# Fitting a nanobody to enhancer of rudimentary homolog

The surface this nanobody covers runs from an exposed strand edge, across a helix lined with polar side chains, to a more hydrophobic patch beside a second helix. It belongs to the enhancer of rudimentary homolog from Plasmodiidae. Every structure and effect on binding here is computed by a predictive model, not measured.

Target: MNAGYSDVVLLVQFSRKIESRTFVEYNSLKLALNGICQLYEQAIKENDPSVQRITYNMNDLFLYIDNIQKMTIMLFHQPTWTYKPHDKKWIKQKLVEHIKDQIGQ

Starting nanobody: EVQLVESGGGVVQPGGSLRLSCAASGFTDSIQAMYWYRQAAGIERELIASIYSSGRKIYVDSVKGRFTISRDNSENTMYLQMNSLRAEDTGLYYCAAQVRAGRKANEYWGQGTLVTVSS

Co-folded model of the target and the binder:
């Protein structure tokens, strides 16, 4: 891992309050997409701590993402040495692809 | 220093069973997800099973119904129960973990454990 940068940065602002902003750095898009799924799964568990099996469809995940104030994935683009921002629409498309890859489709 | 150690590999006949373990140590924060990959000779490493901290499990179609991933939350140990083993399941099995420390998440890998299915 090279010091000073990560391949992917997830930027999230959960609510209108500026204090709700956070970021997480990942070494790959796969890890960042897993991180987004975990955000939603954590929210489900917090709402109902007794749940033993978490199930949801992609539309449920997309509604969760839509209710987040801001969400951006920044991808490092090595040829230009810059980060390229990607919005919720792009993220949703990548999440569909990610789940298909995990189940072998 | 984060370390993952696989165990439980060995030689088994077709139709047999094996249980793999992956012990994780050296963490300051929680493990977000753990994975089993396998690599047959001359083939790229393939993801076969995932378990998230939420308890959600995902399997590739070729192992669904035969393999079961599980996790002991108290010991940071992941298991893969492999039933109805076939010759094509032969390969080197790796565990991997996605670990978040503060605002960084990284993936860590074990060294692998060999599974040989042969008559």
């Amino acid at each position: 891992m090279n010091a000073g940068y990560s391949d992917v940065v997830l930027l999230v602002q959960f609510s209108r309050k500026i204090e709700s902003r956070t970021f997480v750095e990942y070494n790959s898009l796969k890890l960042a997409l897993n991180g987004i799924c975990q955000l939603y799964e954590q929210a489900i568990k917090e709402n109902d701590p007794s749940v033993q099996r978490i199930t949801y469809n992609m539309n449920d995940l997309f509604l969760y993402i839509d209710n987040i104030q801001k969400m951006t994935i920044m991808l490092f683009h090595q040829p230009t040495w810059t980060y390229k921002p990607h919005d919720k629409k792009w993220i949703k498309q990548k999440l569909v692809e990610h789940i298909k890859d995990q189940i072998g489709q | 220093e984060v370390q993952l150690v696989e165990s439980g590999g060995g030689v088994v006949q077709p139709g047999g069973s094996l249980r793999l373990s992956c012990a994780a140590s050296g963490f300051t924060d929680s493990i977000q997800a753990m994975y089993w990959y396998r690599q047959a000779a001359g083939i790229e490493r393939e993801l076969i099973a995932s378990i998230y901290s939420s308890g959600r499990k995902i399997y590739v179609d070729s192992v669904k119904g035969r393999f079961t991933i599980s996790r002991d939350n108290s010991e940071n140990t992941m298991y893969l129960q492999m039933n109805s083993l076939r010759a094509e399941d032969t390969g080197l099995y790796y565990c991997a973990a996605q670990v978040r420390a503060g605002r960084k998440a990284n993936e860590y890998w074990g060294q692998g454990t060999l599974v040989t299915v042969s008559s």

Residues are numbered sequentially along each chain, not by an antibody scheme. At the start, the binder's CDR3 loop pairs backbone to backbone with target Glu25, while CDR1 and CDR2 meet the helix carrying target Asn34, Gln38 and Glu41. Each candidate makes changes to the best binder so far, called the template.

## 1. Q32L and S50D

Binder Gln32 rests against target Gln38 and hydrogen-bonds to it, while binder Ser50 grazes target Gln102. Predicted binding with these changes worsens sharply, so the starting design remains the template.

The model cannot place this candidate reliably. Leucine's side chain cannot hydrogen-bond, and aspartate may bury a charge, so either could be responsible.

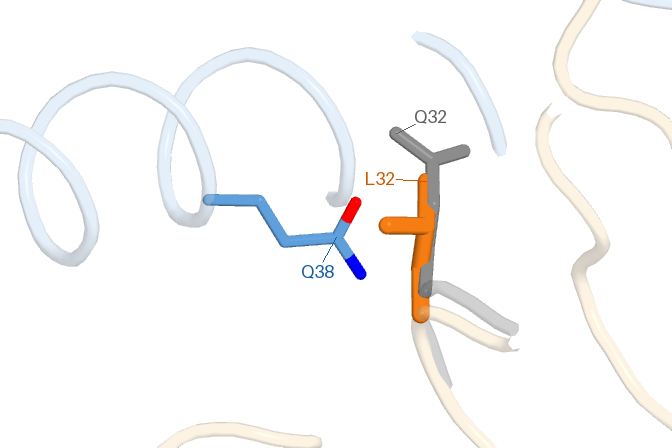
Q32L beside target Gln38, with the old side chain in gray, the new one in orange and the target in blue. Each close-up shows one of several predicted models, with close polar atoms joined by dashes; a bond that most other predictions lack is treated as absent in the text.

## 2. K57I, Y59I and Q98E

Binder Lys57 has no lasting contact, Tyr59 brushes target Gln102 and Ile103, and binder Gln98 hydrogen-bonds to target Asn34 and the backbone of target Leu31. Honestly, this mutant looks like an improvement in the model, and it becomes the template.

Binder Glu98 lies against target Leu31 and now bonds to target Gln38, while binder Asp61 gains a hydrogen bond to target Gln105. These bonds may help, but no single change can take the credit.

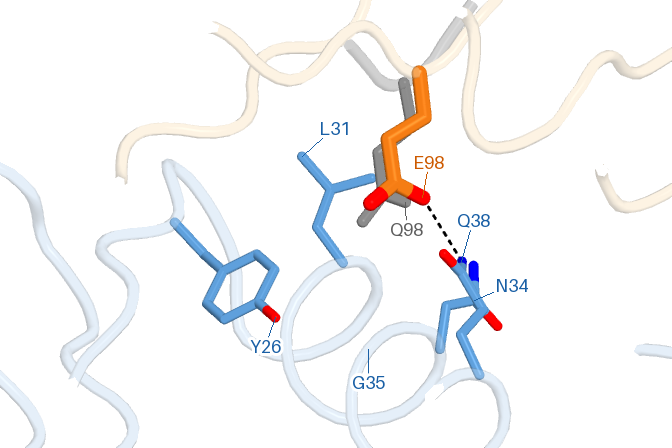
Q98E among target Tyr26, Leu31, Asn34, Gly35 and Gln38.

## 3. Y35N, G55E and E107L

Binder Tyr35 hydrogen-bonds to target Asn34, and binder Gly55 has no stable partner. Binder Glu107 forms a salt bridge with target Lys30 and touches target Leu31. Going by the prediction, this variant probably binds far less strongly, and it is dropped.

No dependable complex emerges. Leucine cannot keep the salt bridge, and asparagine may be too short to stand in for tyrosine.

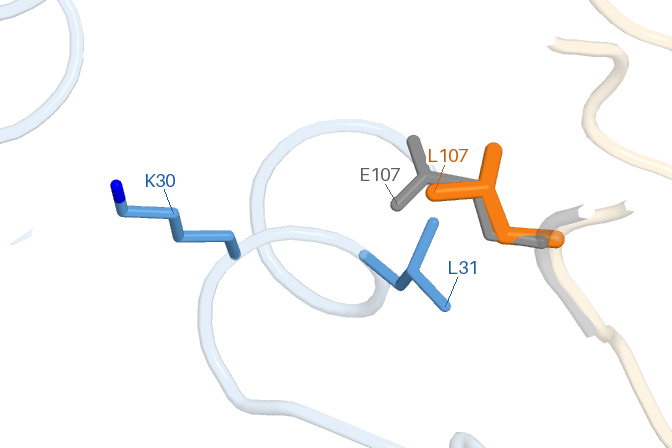
E107L next to target Lys30 and Leu31.

## 4. S54L, I58F and N106T

Binder Ser54 and Asn106 hydrogen-bond to target Glu41 and Asn27 respectively, and binder Ile58 leans on target Gln102. In this variant, the binder's modelled hold on the target is weaker, so the template stays.

The leucine meets target Glu41 and Gln42 and the phenylalanine reaches target Ile103, but both hydrogen bonds disappear. Binder Asp61 also loses its bonds to target Ile103 and Gln105. The added packing apparently fails to repay these losses.

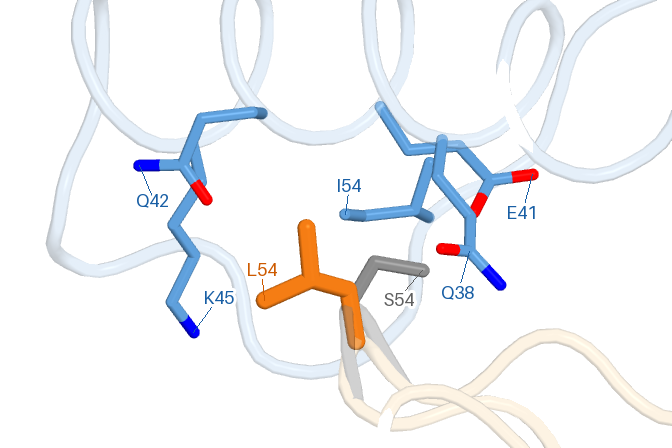
S54L with target Gln38, Glu41, Gln42, Lys45 and Ile54.

## 5. S53T, I57Y and R103S

Binder Ser53 skims target Lys45, and binder Ile57 makes no consistent contact. Binder Arg103 hydrogen-bonds to target Thr22 and the backbones of target Phe23 and Glu25. In comparison to the template, this candidate shows a large predicted loss of affinity and is set aside.

Binder Ser103 keeps the backbone pairing with target Glu25 but loses arginine's side-chain bonds, which may loosen the grip on the strand. The tyrosine gains contact with target Arg53, and the threonine's contacts reveal little.

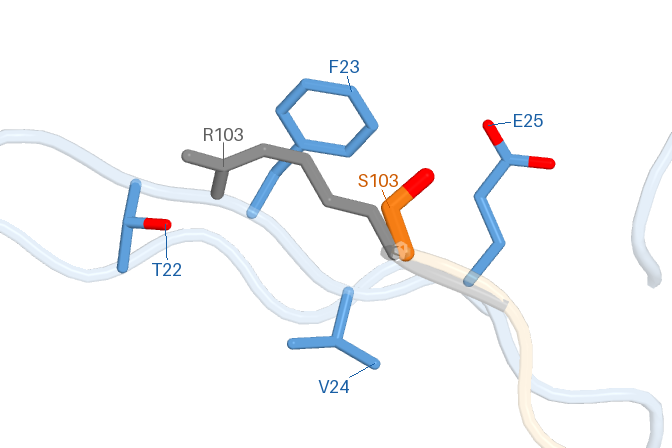
R103S along target Thr22, Phe23, Val24 and Glu25.

## 6. Y52F and R56I

Binder Tyr52 hydrogen-bonds to target Asn34 and Gln102. Binder Arg56 forms a salt bridge with target Glu41 and a hydrogen bond with target Tyr56. This variant is predicted to lose much of its affinity and is not kept.

Its position on the target is uncertain. Phenylalanine lacks the hydroxyl that links the two target helices, a plausible cause, though the arginine's polar contacts are removed at the same time.

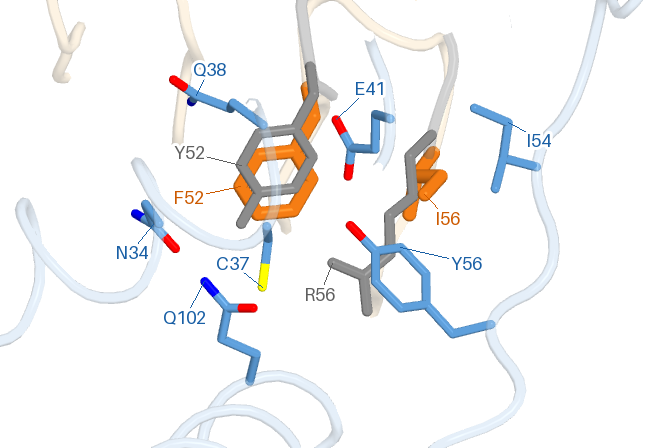
R56I and Y52F near target Asn34, Glu41, Tyr56 and Gln102.

## 7. A33V, S54I and R56M

Binder Ala33 only just reaches target Gln38. Binder Ser54 and Arg56 both bond to target Glu41, and the arginine also to target Tyr56. Computed binding with these changes improves, and all three enter the template.

Binder Ile54 nestles among target Glu41, Ile44, Lys45, Gln52 and Ile54, while its backbone bonds to target Glu41, Arg53 and Ile54. Binder Met56 settles against target Cys37, Tyr56 and Ile99, and binder Val33 against target Asn34. Together, nonpolar packing and backbone bonds seem to outweigh the lost salt bridge.

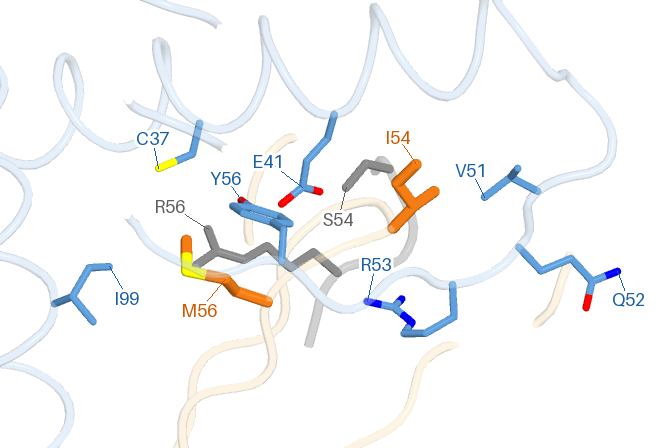
S54I and R56M with target Cys37, Glu41, Gln52, Arg53, Tyr56 and Ile99.

## 8. I54L and E98D

Binder Ile54 sits between the target's Glu41 helix and Gln52 loop. Binder Glu98 touches target Leu31 and, in this template, bonds to target Asn34. Honestly, the modelled mutant looks like a step backward, and the template stands.

Aspartate keeps glutamate's contacts. Leucine, however, loses target Gln52, and several CDR2 contacts with target Arg53 vanish. Isoleucine's branch close to the backbone may fit this niche better.

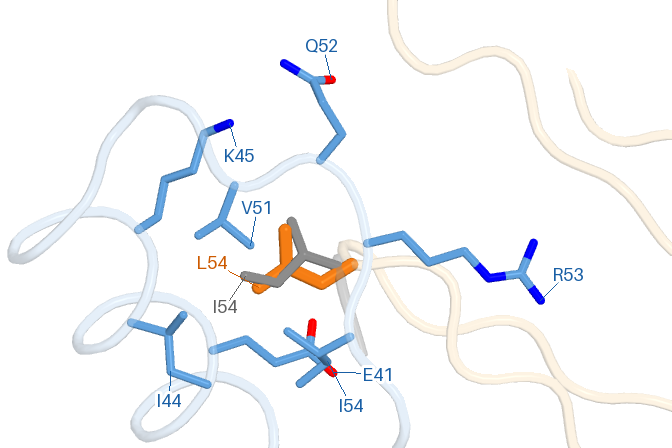
I54L amid target Glu41, Ile44, Lys45, Gln52 and Arg53.

## 9. Y52W, G55V and R103N

Binder Tyr52 bonds to target Asn34 and Gln102, the backbone of binder Gly55 to target Glu41 and Arg53, and binder Arg103 to target Thr22 and Glu25. The model suggests this variant probably binds much less strongly, so it is discarded.

There is no trustworthy arrangement to inspect. Tryptophan may be too bulky, valine may distort the glycine turn, and asparagine lacks arginine's reach.

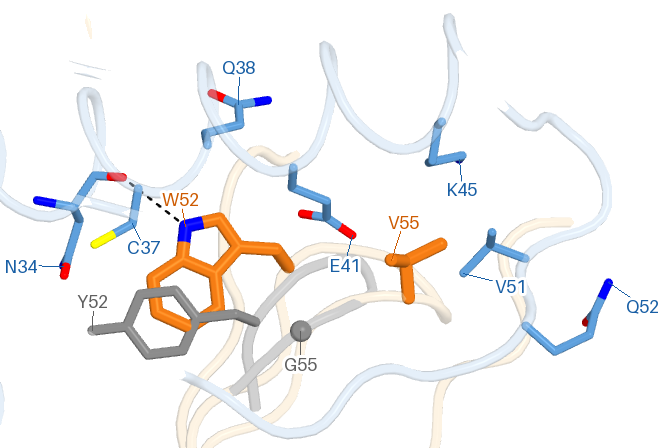
Y52W and G55V near target Asn34, Cys37, Gln38, Glu41 and Lys45.

## 10. I54G and R100L

Binder Ile54 fills the niche by target Ile44 and Lys45, whereas binder Arg100 hardly meets target Val24. In this variant, the binder's predicted hold is far weaker, and the template is unchanged.

Glycine keeps only a backbone bond to target Glu41, and neighboring binder residues let go of target Arg53. The leucine is as peripheral as the arginine was, so the emptied niche is the likelier cause.

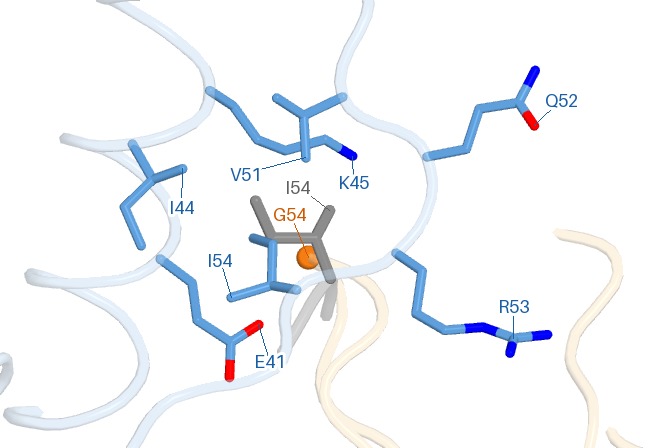
I54G facing target Glu41, Ile44, Lys45, Gln52 and Ile54.

## 11. I54F and E107G

Binder Ile54 is tucked against target Ile44 and its neighbors, and binder Glu107 pairs with target Lys30. In comparison to the template, the binder carrying these changes shows a steep loss of computed affinity and goes no further.

The model settles on no clear binding mode. An aromatic ring may overfill the niche, and glycine gives up the salt bridge, but the effects cannot be separated.

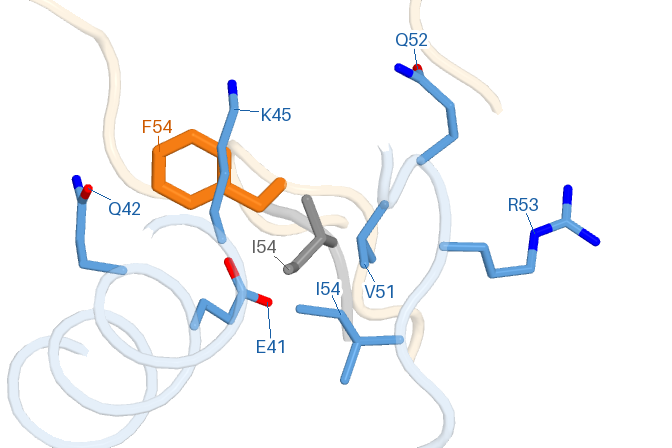
I54F beside target Glu41, Gln42, Lys45, Gln52 and Arg53.

## 12. I51D, E98I and R103V

Binder Ile51 rests on target Arg53, binder Glu98 bonds to target Asn34, and binder Arg103 lies over target Phe23 while bonding to target Thr22 and Glu25. This variant is expected to lose a great deal of affinity and is left behind.

No reliable placement is found. Two hydrogen-bonding side chains become nonpolar and a nonpolar one becomes charged, so any of them could be mismatched.

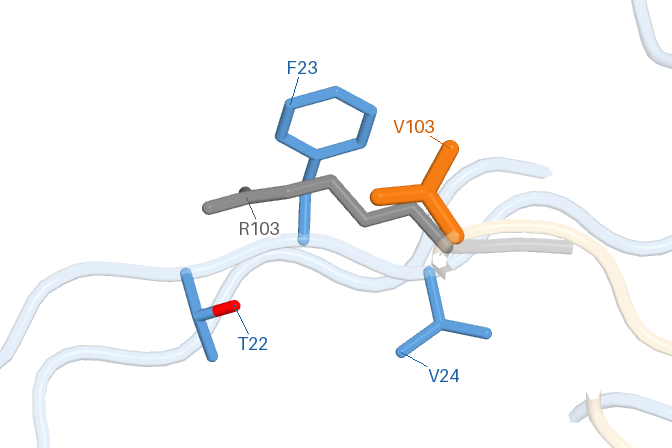
R103V by target Thr22, Phe23 and Val24.

## 13. I59Y and R100L

Binder Ile59 and Arg100 make only glancing contact, with target Ile103 and Val24 respectively. Predicted binding with these changes improves, making this the new template.

The restored tyrosine brushes target Gln102 and Ile103, and the leucine stays marginal. Elsewhere, binder Lys104 gains a bond to target Asn27, while binder Glu75 loses a salt bridge to target Lys45. These contacts do not clearly explain the gain. R100L is tolerated here, though, which further implicates I54G in candidate 10.

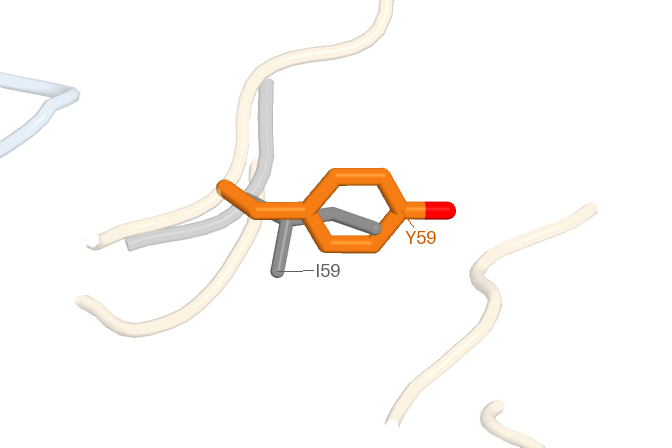
I59Y, with no target residue close enough to be drawn.

## 14. V33T, Y52V and K104R

Binder Val33 touches target Asn34, and binder Tyr52 bonds to target Asn34, His98 and Gln102. Binder Lys104 bonds to target Ser6 and Asn27. Honestly, this mutant looks like a big step backward in the prediction, and it is not adopted.

The modelled complex is too uncertain to read. Valine has neither tyrosine's reach nor its hydroxyl, making it the leading suspect, although the milder changes may contribute.

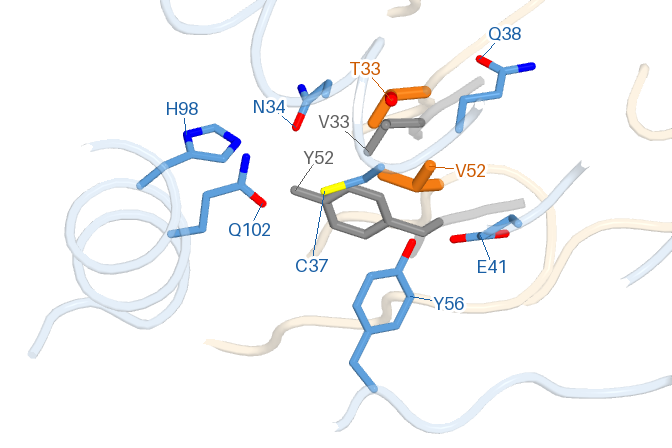
Y52V and V33T with target Asn34, Cys37, Gln38, His98 and Gln102.

## 15. Q32E, S53T and I58F

Binder Gln32 lies against target Gln38, and the backbone of binder Ser53 bonds to target Glu41 and Arg53. Binder Ile58 contacts target Ile99, Gln102 and Ile103. As modelled, this variant probably binds far less strongly, so the template is retained.

The glutamate keeps its contact, but the phenylalanine loses target Gln102, and binder Thr53 and Ile54 lose their backbone bonds to target Arg53. Extra bulk may shift CDR2 out of place.

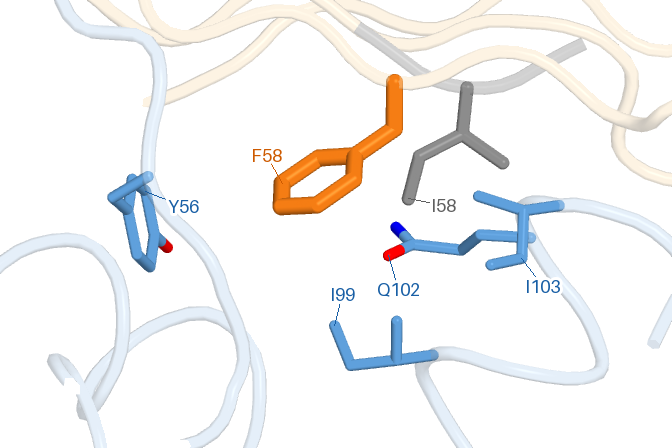
I58F among target Tyr56, Ile99, Gln102 and Ile103.

## 16. I54L, L100V and A105S

Binder Ile54 occupies its niche by target Gln52, and binder Leu100 grazes target Val24. Binder Ala105 pairs with the backbone of target Glu25 and touches target Tyr26. In this variant, the binder's computed hold is much weaker, and the changes are dropped.

Serine preserves alanine's contacts, and valine has no steady partner. As in candidate 8, binder Leu54 misses target Gln52 and CDR2 loses contacts with target Arg53. The repeat suggests that shape matters here, beyond being hydrophobic.

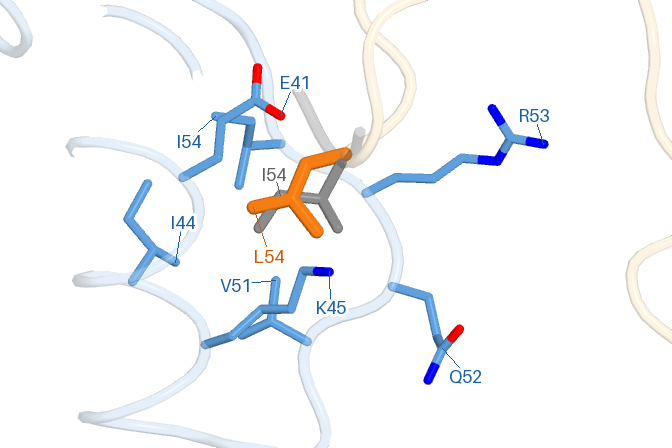
I54L with target Glu41, Ile44, Lys45, Gln52, Arg53 and Ile54.

## 17. Y52R, Y59F and E107Y

Binder Tyr52 links target Asn34, His98 and Gln102, binder Tyr59 skims target Gln102 and Ile103, and binder Glu107 pairs with target Lys30. In comparison to the template, this candidate shows a large predicted drop in affinity and is passed over.

The arginine gains a salt bridge to target Glu41 but loses target His98 and Cys37. Binder Tyr107 lies on target Leu31, and target Lys30 loses its salt bridge along with its contacts to binder Tyr35 and Tyr37. The new charge pair seemingly cannot offset disruption at both sites.

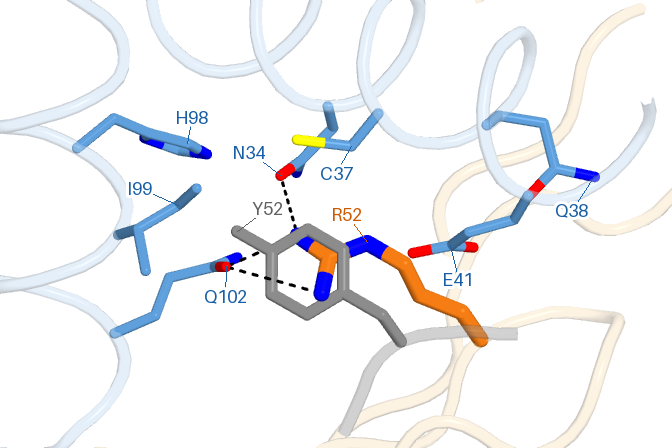
Y52R near target Asn34, Cys37, Glu41, His98 and Gln102.

## 18. I51V, Y59A and E98R

Binder Ile51 leans on target Arg53, and binder Tyr59 lightly meets target Gln102 and Ile103. Binder Glu98 touches target Leu31 and bonds to target Asn34. This variant is predicted to lose affinity heavily, leaving the template in place.

The model finds no convincing fit. A long, positive arginine near target Lys30 could cause crowding or repulsion, and the two smaller side chains may support CDR2 less well.

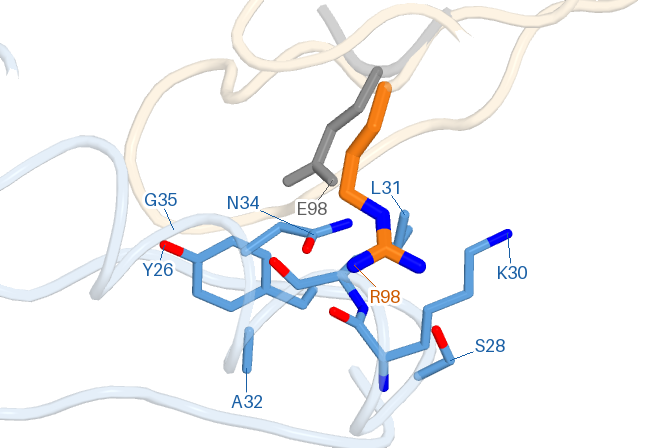
E98R, laid onto the template's pose, near target Tyr26, Lys30, Leu31 and Asn34.

## The resulting design

The best design overall is candidate 13, predicted to bind far better than the start. It carries A33V, S54I, R56M, K57I, Q98E and R100L, and the model places it confidently.

Final nanobody: EVQLVESGGGVVQPGGSLRLSCAASGFTDSIQVMYWYRQAAGIERELIASIYSIGMIIYVDSVKGRFTISRDNSENTMYLQMNSLRAEDTGLYYCAAEVLAGRKANEYWGQGTLVTVSS

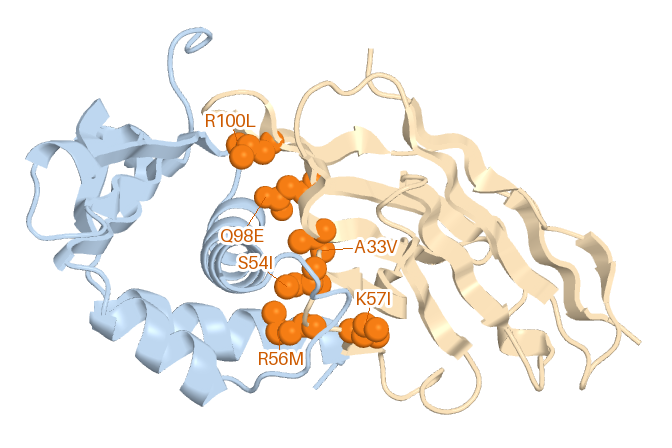
The whole final complex, with the target in pale blue, the binder in pale orange and side chains that differ from the start as orange spheres.

## What this target wants

The predictions favor a closely fitted CDR2. Binder position 54 does best with isoleucine, tucked by target Ile44 and Gln52 while the surrounding binder backbone bonds to target Glu41 and Arg53. Small binder Ser53 and Gly55 appear to suit that turn. Binder Met56 and Ile58 cover the hydrophobic patch around target Ile99, and binder Tyr52 supplies a ring and a hydroxyl between the helices.

Elsewhere, they favor glutamate at binder position 107 for target Lys30, flanked by binder Tyr35 and Tyr37, and glutamate at 98 beside target Leu31 and Asn34. Binder Arg103 and Ala105 hold the strand edge through backbone pairing with target Glu25.

Because the changes came in groups, the warnings are inferences. The predictions argue against replacing binder Tyr52, Arg103 or Glu107, against leucine, glycine or phenylalanine at binder position 54, and against added bulk at 53, 55 or 58. They favor nonpolar side chains that fit closely while leaving the backbone hydrogen bonds intact.